Engineer: The target is a DUF5615 family PIN-like protein from Halobacteria.

Target sequence: MARVQFLADEHIPGPFLTAVDSLGYEVLRVKDEFSEGTADRRLLEFGRETGRVVLTCDTRFTIVDNDIVTDHGGVIYADQAFLQTNPEDAANGIDRIATTMPADEIIENEFYLSDWV

Starting binder sequence: PSERELEEIYRESEELVRRTEELLERLENGDYEGEEDRREILAAIFRNGRLFFKAKSRLRRRFPELMGPNGEPKLEEFKRLIREQIDLLQRAA

Backbone model:
């Protein structure tokens, strides 16, 4: 059974991403796949097209030009300071979302990591 | 911001938690007919979970002043509903 995959915004700390990877999740980094300045809407579309949940520290990530983008693969919001200071606990929270919710119930939905840690 | 809209979001969220709990009780009591029915109850539980988190997203967008810095609601009743729903979903998972 395929595991949930992620697309990590450039502000997501490396140690946290290492912890998520250690739990068996594939994570693509925006900075590795996209040119600088790529619009958030394009990243949300890519997540939908490729079945990847966006990891971001920006709680306004789905708000583009005063419109709300809903056609995405799912979004998880996290506090950057928490990710920096508690990378393993944060990764366990990611694991709880991914193992609790079926993948098709994550699509077009938004989650706050703090609810799961 | 409309107080009526806030009450509607709360009522929807509370109803989703209640229905999730009822569905989980059916699974625990064996109140289903065969494996297909069991799977349909589980699917309904997780669909209610999805709808609950969509309602939380609506709360955040419509009433940002009621949200803390990490996206947690300031209102204790919403915090309680979030805890309950996640606990129910994890028990079903």
């Amino acid at each position: 059974m395929a595991r949930v995959q992620f697309l990590a915004d450039e502000h997501i700390p490396g140690p946290f991403l290492t912890a998520v990877d250690s739990l068996g999740y594939e994570v693509l980094r925006v900075k590795d796949e996209f040119s600088e300045g790529t619009a958030d809407r394009r990243l949300l579309e890519f997540g939908r097209e490729t079945g990847r949940v966006v990891l971001t520290c920006d709680t306004r990530f789905t708000i583009v030009d005063n419109d709300i983008v809903t056609d995405h693969g799912g979004v998880i919001y996290a506090d950057q300071a928490f990710l920096q200071t508690n990378p393993e606990d944060a990764a366990n929270g990611i694991d709880r979302i991914a193992t609790t919710m079926p993948a098709d119930e994550i699509i077009e939905n938004e989650f706050y990591l703090s609810d799961w840690v | 911001p409309s107080e009526r809209e806030l009450e509607e979001i709360y009522r929807e969220s509370e109803e989703l938690v209640r229905r999730t709990e009822e569905l989980l009780e059916r699974l625990e009591n064996g109140d289903y007919e065969g494996e297909e029915d069991r799977r349909e109850i589980l699917a309904a539980i997780f669909r209610n979970g999805r709808l609950f988190f969509k309602a939380k997203s609506r709360l955040r967008r419509r009433f940002p002043e009621l949200m803390g810095p990490n996206g947690e609601p300031k209102l204790e009743e919403f915090k309680r509903l979030i805890r309950e729903q996640i606990d129910l979903l994890q028990r079903a998972a």

Analyst: All structures and binding outcomes here are predictions from modelled complexes, not measurements.

Engineer: The first trial makes Arg50Ser, Ser57Tyr and Arg60Gln in the binder's second helix. Arg50 engages target Glu105, Ile107, Glu108 and Asn109, Ser57 grazes Glu110, and Arg60 hydrogen-bonds to Thr59 and packs against Tyr112. Is the binder less effective?

Analyst: Yes, it is predicted to be far less effective, and no reliable pose emerges. Removing arginines beside an acidic surface may hurt, but no single replacement can be blamed. The starting design remains the parent, the best so far.

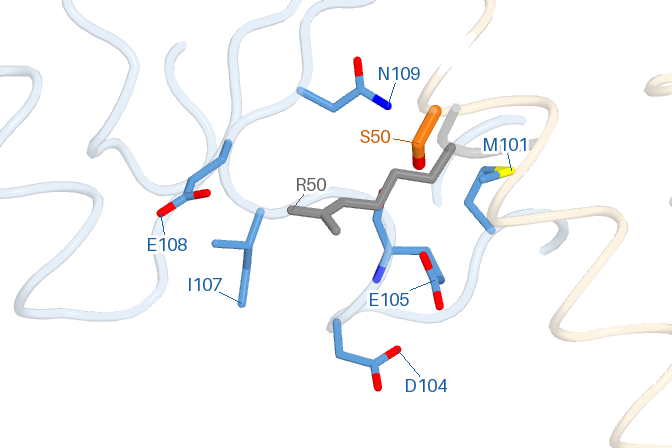
Arg50Ser overlaid on the parent's pose near target Glu105, Ile107, Glu108 and Asn109, with the old side chain gray, the new one orange and target residues blue. Each close-up shows one of several predicted models, with close polar atoms joined by dashes; the text follows the consensus of the predictions, so the two can differ.

Engineer: Next come Arg47Lys, Asn70Leu and Ile86Thr. Binder Arg47 brushes target Glu105, loop residue Asn70 meets Asp79 and Ser114, and Ile86 in the third helix rests on Asp115 and Trp116. How does affinity compare?

Analyst: It is predicted to fall short of the parent. Lys47 and Leu70 keep the old contacts, and binder Lys56 now packs against target Asp115, but Thr86 reaches only Trp116. Smaller, polar threonine may cover this patch less well.

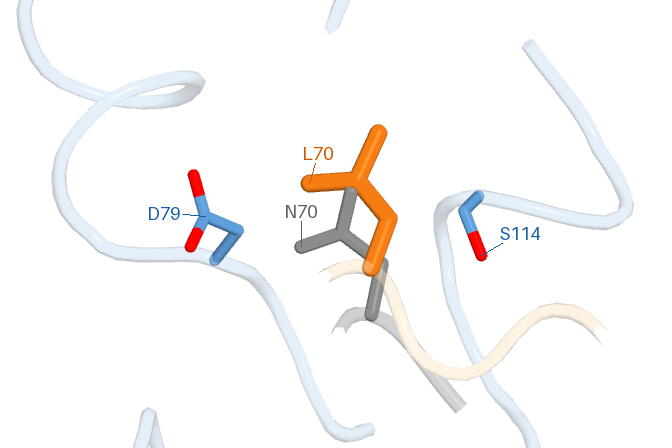
Asn70Leu beside target Asp79 and Ser114.

Engineer: What is the expected effect of Arg60Pro alone, at the binder position touching target Thr59 and Tyr112?

Analyst: It is expected to diminish binding greatly, and the model finds no dependable placement. Proline lacks a backbone amide hydrogen and probably distorts the helix, so this says little about needing arginine.

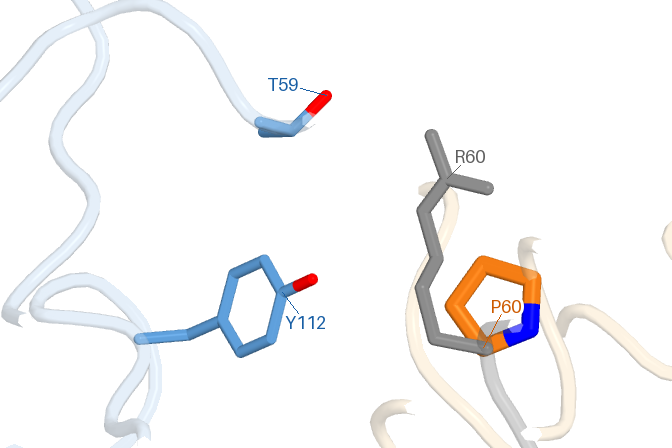
Arg60Pro overlaid on the parent's pose near target Thr59 and Tyr112.

Engineer: Take Arg50Gln, Phe53Tyr and Lys54Met. Binder Arg50 pairs with target Glu108, Phe53 lies against Phe111 and Trp116, and Lys54 hydrogen-bonds to the Glu108 backbone. What happens to the bound state?

Analyst: It is predicted to be strongly destabilised, with no trustworthy pose. Lost positive charge or a hydroxyl pushed into an aromatic patch could each be responsible.

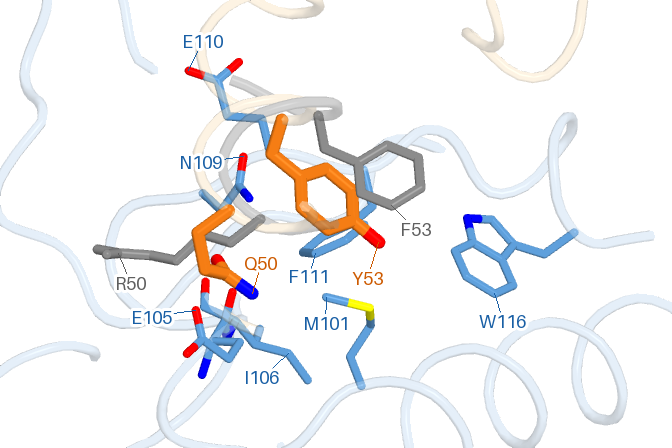
Arg50Gln and Phe53Tyr overlaid on the parent's pose near target Glu105, Asn109, Phe111 and Trp116.

Engineer: Do Arg50Lys, Asn70Asp and Ile86Ala strengthen the hold? The old binder residues meet the target's Glu105 to Asn109 stretch, Asp79 and Ser114, and Asp115 and Trp116, respectively.

Analyst: No, predicted binding gets much weaker. Lys50 hydrogen-bonds to the target backbone at Asp104 and Ile107 but loses the Glu108 salt bridge. Asp70 only skims Tyr112, and Ala86 only skims Asp115. Binder Glu72 also sits near Asp115, so repulsion may compound the lost packing.

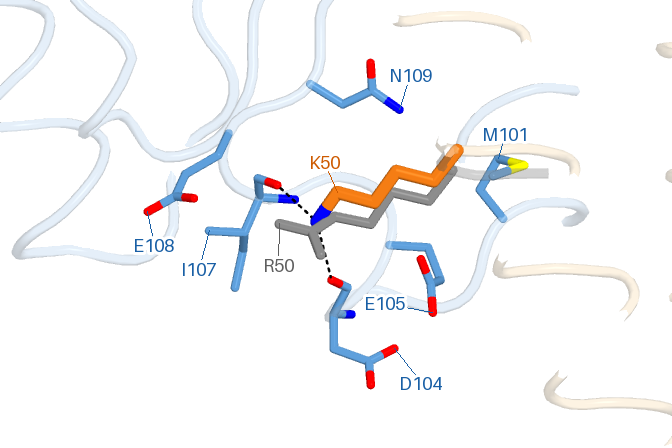
Arg50Lys near target Asp104, Glu105, Ile107, Glu108 and Asn109.

Engineer: Now Ala43Met, Arg47Gln and Ile82Met. Binder Ala43 has no lasting target contact, Arg47 grazes Glu105, and Ile82 in the third helix packs against Asp115. Do these make the binder less effective?

Analyst: Yes, far less effective in the prediction. No convincing pose forms, so there are no contacts to show which replacement matters.

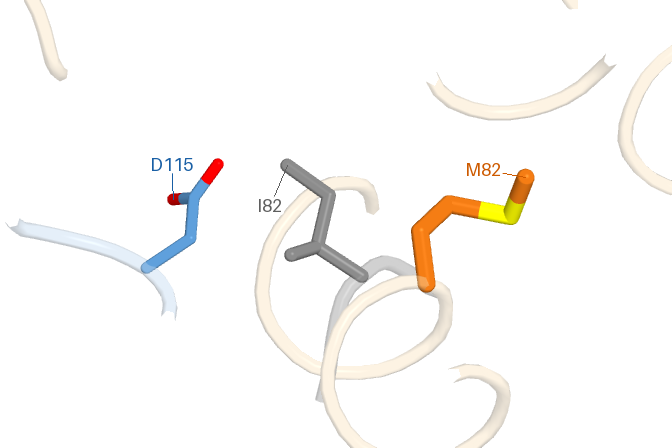
Ile82Met overlaid on the parent's pose near target Asp115.

Engineer: How does Arg47Lys by itself compare with the parent, where that arginine only brushes target Glu105?

Analyst: Its predicted affinity falls far short, with no settled pose. So light a contact doesn't explain that. The earlier variant containing Lys47 does keep a pose, so I would read the size of this loss cautiously.

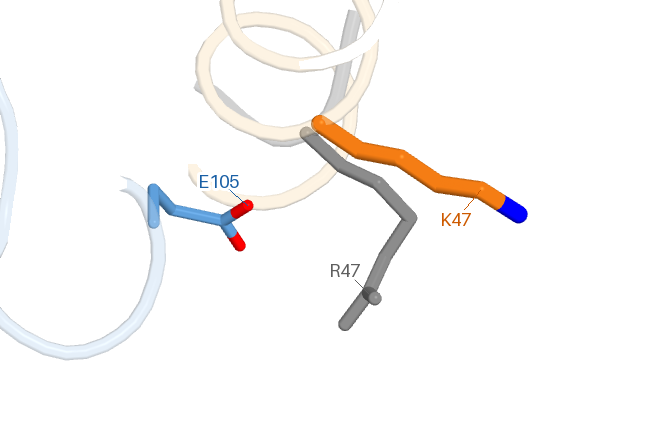
Arg47Lys overlaid on the parent's pose near target Glu105.

Engineer: What should I expect from Glu25Arg, Glu77Arg and Gln90Glu? Binder Glu25 and Glu77, in the first and third helices, make no steady target contact, while Gln90 rests on target Thr100.

Analyst: They are expected to enhance binding, and this variant becomes the parent. Glu90 keeps Thr100 and adds a salt bridge with target Arg96. Binder Arg50 gains a hydrogen bond to the Glu105 backbone, and Arg61 one to Thr62. The new arginines make no steady contact but may suit the acidic target electrostatically, so the salt bridge cannot take sole credit.

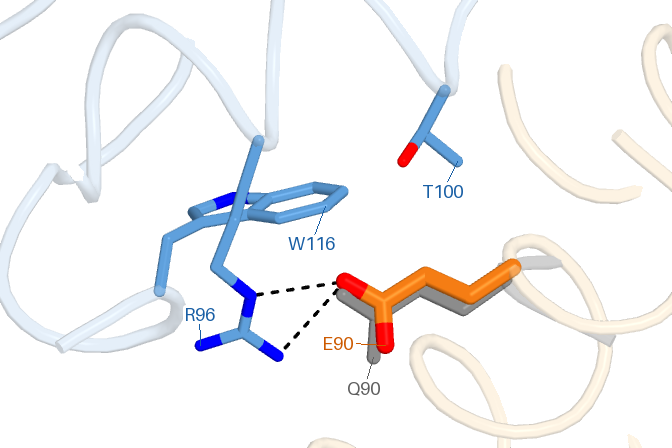
Gln90Glu near target Arg96, Thr100 and Trp116.

Engineer: Pro64Arg changes a binder loop residue with no regular target contact. How is the bound state affected?

Analyst: It is destabilised in the model. Arg64 just reaches the target's Thr59 and Arg60. Binder Phe53 picks up Met101, but Asn70 loses Asp79 and Ser114. Proline may help shape the loop, or the new charge may sit poorly beside the target's arginine.

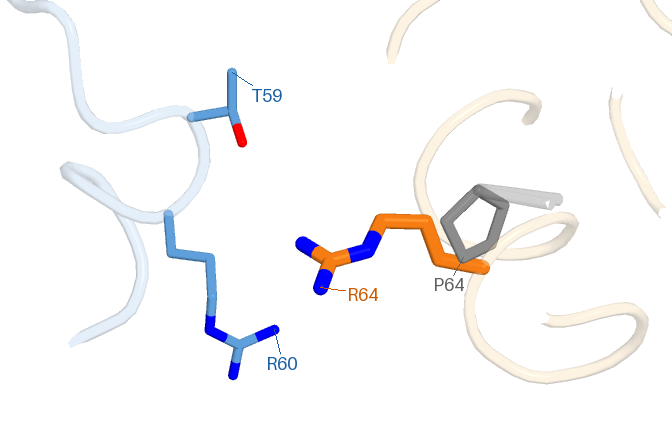
Pro64Arg near target Thr59 and Arg60.

Engineer: Consider Arg50Thr, Gly71Asn and Glu72Ser. Binder Arg50 hydrogen-bonds to target Glu105, Ile107 and Asn109. In the loop, Gly71 skims Tyr112 and Ser114, and Glu72 skims Ser114. Is the hold stronger?

Analyst: No, predicted binding stays roughly where it was, and the parent is kept. Thr50 hydrogen-bonds to target Glu105, while Asn71 and Ser72 make no steady contact. Binder Asn70 again loses its partners and Phe53 gains Met101, so that shift need not be costly. Arg50 appears replaceable here, perhaps because removing Glu72's negative charge compensates.

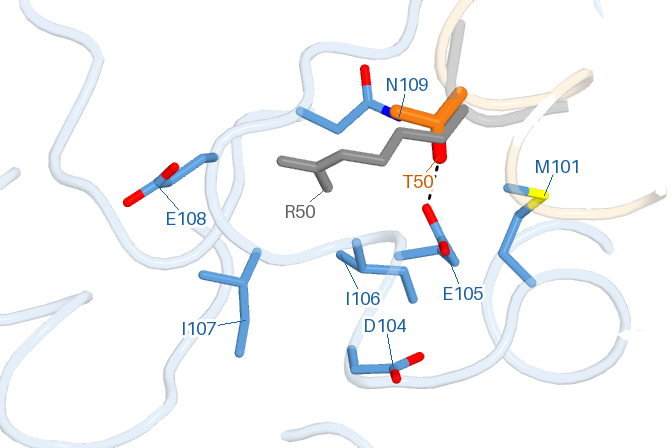
Arg50Thr near target Glu105, Ile107, Glu108 and Asn109.

Engineer: Ala93, at the binder's C-terminus, packs against target Thr100. Does Ala93Leu render the binder less effective?

Analyst: Yes, it is predicted to be less effective. Leu93 touches the same threonine and nothing new. The contacts don't explain the loss, though the extra bulk may be awkward to accommodate.

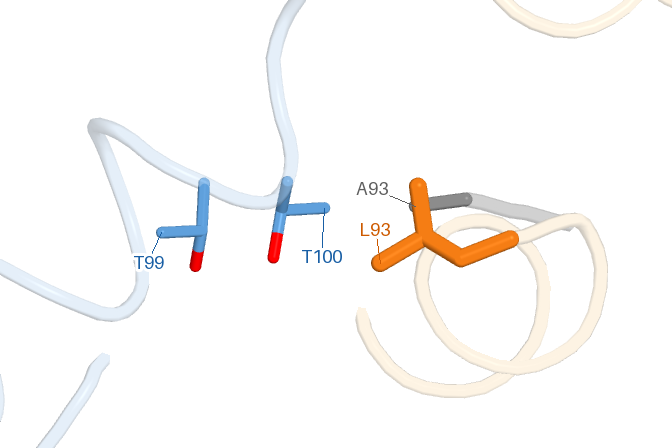
Ala93Leu near target Thr99 and Thr100.

Engineer: How does a variant with Pro69Leu, Leu89Phe and Glu90Gln compare? Binder Pro69 grazes target Asp79, Leu89 grazes Thr100 and Met101, and Glu90 pairs with Arg96 and rests on Thr100.

Analyst: It falls far short of the parent in predicted affinity. Leu69 still grazes Asp79, Phe89 packs on Met101, and Gln90 trades the salt bridge for a hydrogen bond. Binder Phe46 gains Met101 and Glu105, while Arg50 lets go of Glu105 and Ile107. The bulkier ring may disturb its neighbours, adding to the loss of the charge pair.

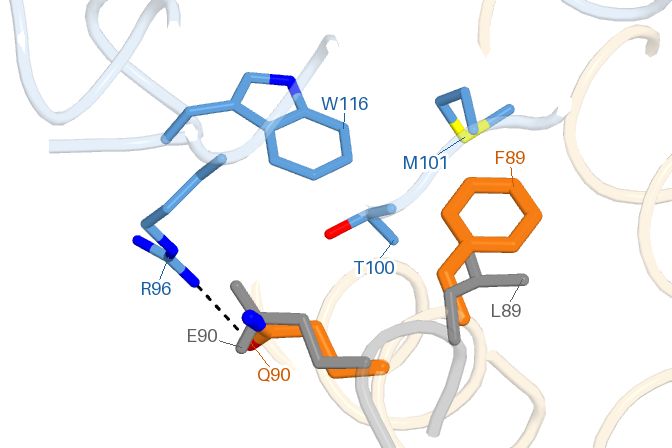
Glu90Gln and Leu89Phe near target Arg96, Thr100, Met101 and Trp116.

Engineer: What is the expected effect of Arg60Val, Gly71Trp and Ile82Tyr? In this parent, binder Arg60 packs on target Tyr112 and pairs with Asp115, Gly71 brushes Tyr112 and Ser114, and Ile82 lies against Asp115.

Analyst: They are expected to have essentially no effect, so the parent stays. Val60 keeps Tyr112 without the salt bridge, Tyr82 keeps Asp115, and Trp71 finds no steady partner. Binder Asn70 loses its contacts, while Lys56 packs against Tyr112 and Asp115 and Phe53 against Met101. Packing may matter more than charge at position 60.

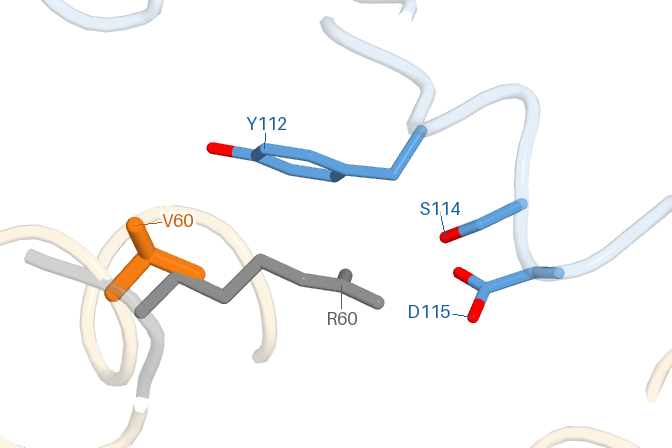
Arg60Val near target Tyr112, Ser114 and Asp115.

Engineer: Next are Phe46Leu, Arg61Met and Ala93Gly. In the binder's second helix, Phe46 rests on target Pro102, and Arg61 hydrogen-bonds to Thr62, packs on Ile68 and pairs with Glu110. Ala93 touches Thr100. What is the impact on the bound state?

Analyst: The prediction is a large destabilisation. Leu46 packs against Pro102 and Glu105, and Met61 against Ile63 and Ile68, but position 61 loses its polar contacts and Gly93 leaves Thr100. The added hydrophobic contact apparently cannot make up for those losses.

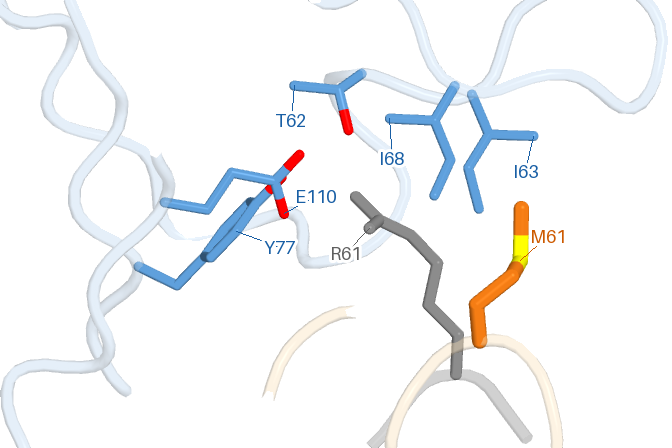
Arg61Met near target Thr62, Ile63, Ile68 and Glu110.

Engineer: Do Arg60Lys, Arg61Gln and Ala93Ile tighten the hold? Binder Arg60 meets target Tyr112 and Asp115, Arg61 meets Thr62, Ile68 and Glu110, and Ala93 meets Thr100.

Analyst: No, modelled binding gets much weaker. Lys60 keeps Tyr112, hydrogen-bonds to Thr59 and Tyr77, and pairs with Glu110 instead of Asp115. Gln61 retains only Ile68, and Ile93 stays on Thr100. Losing Arg61 is a plausible cause, but both variants without it also change position 93, where leucine alone is unfavourable.

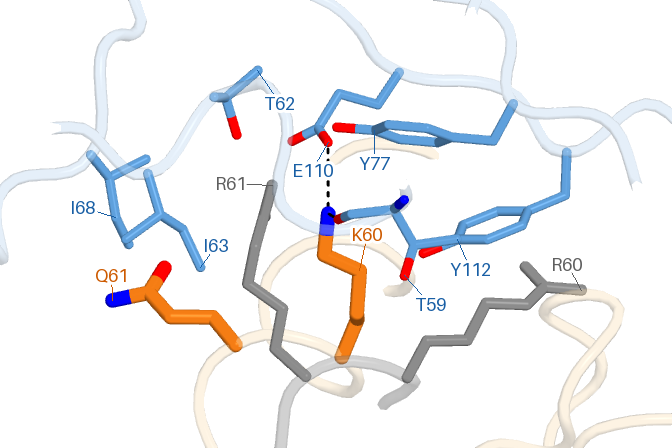
Arg60Lys and Arg61Gln near target Thr59, Thr62, Ile68, Tyr77, Glu110 and Tyr112.

Engineer: Lys56, in the binder's second helix, pairs with target Asp115 in the starting design but has no steady contact in this parent. Does Lys56Leu make the binder less effective?

Analyst: No, it is predicted to be more effective, and it becomes the parent. Leu56 only grazes Asp115, which hardly explains the gain. Leucine favours helices and may steady this face of the binder, while Arg60 already supplies a charge partner for Asp115.

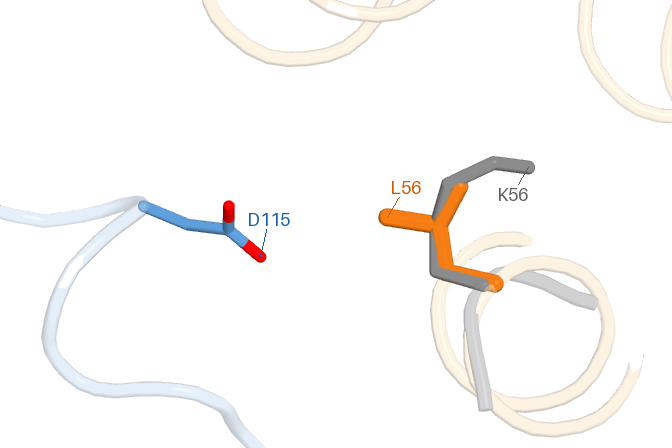
Lys56Leu beside target Asp115.

Engineer: How does Glu65Gln compare? That binder loop position has no lasting contact with the target.

Analyst: It closely matches the parent in predicted affinity and is not carried forward. Gln65 makes no steady contact either, so the charge here probably matters little.

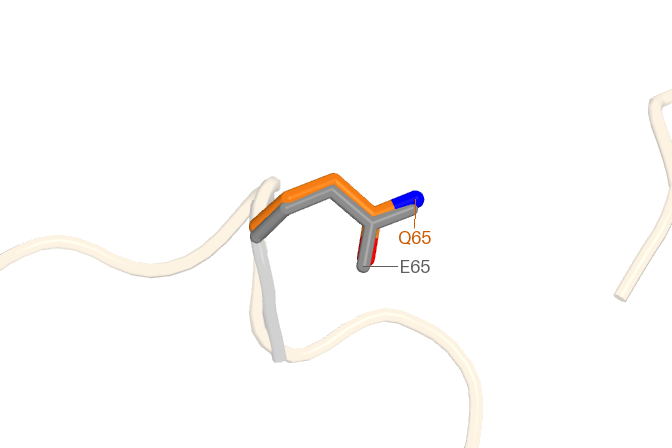
Glu65Gln, with no target residue close enough to be drawn.

Engineer: Which design is best overall?

Analyst: The one carrying Glu25Arg, Lys56Leu, Glu77Arg and Gln90Glu. It is predicted to bind far better than the starting design, with a confidently modelled interface.

Final binder sequence: PSERELEEIYRESEELVRRTEELLRRLENGDYEGEEDRREILAAIFRNGRLFFKALSRLRRRFPELMGPNGEPKLERFKRLIREQIDLLERAA

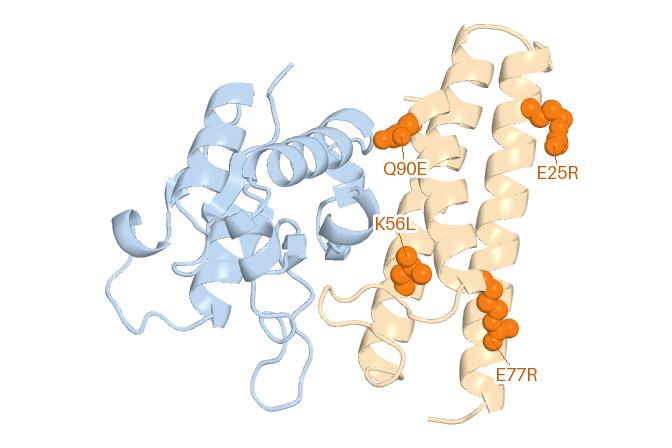
The whole final complex, with the target pale blue, the binder pale orange and side chains that differ from the start as orange spheres.

Engineer: So what does this target want from a binder?

Analyst: The predictions favour a second helix that combines hydrophobic packing with positive charge. Binder Phe46 covers target Pro102, and Phe53 covers Phe111 and Trp116. Arg50 and Lys54 hydrogen-bond along the backbone from Glu105 to Asn109, with Arg50 also pairing with Glu108, although threonine at 50 is tolerated in one combination. Position 60 suits a side chain that packs on Tyr112, whether arginine or, in combination, valine. Leucine is preferred to lysine at 56, and Arg47 and Arg61 are safest kept.

On the third helix, they favour Ile82 against target Asp115, Ile86 against Asp115 and Trp116, a glutamate at 90 facing Arg96, and a small alanine at 93 against Thr100. Binder Asn70's contacts with Asp79 and Ser114 appear dispensable.

They disfavour proline at 60, arginine in place of Pro64 and extra bulk at 93. Shrinking Ile86 or enlarging Leu89 also looks risky, though that evidence comes only from combined replacements.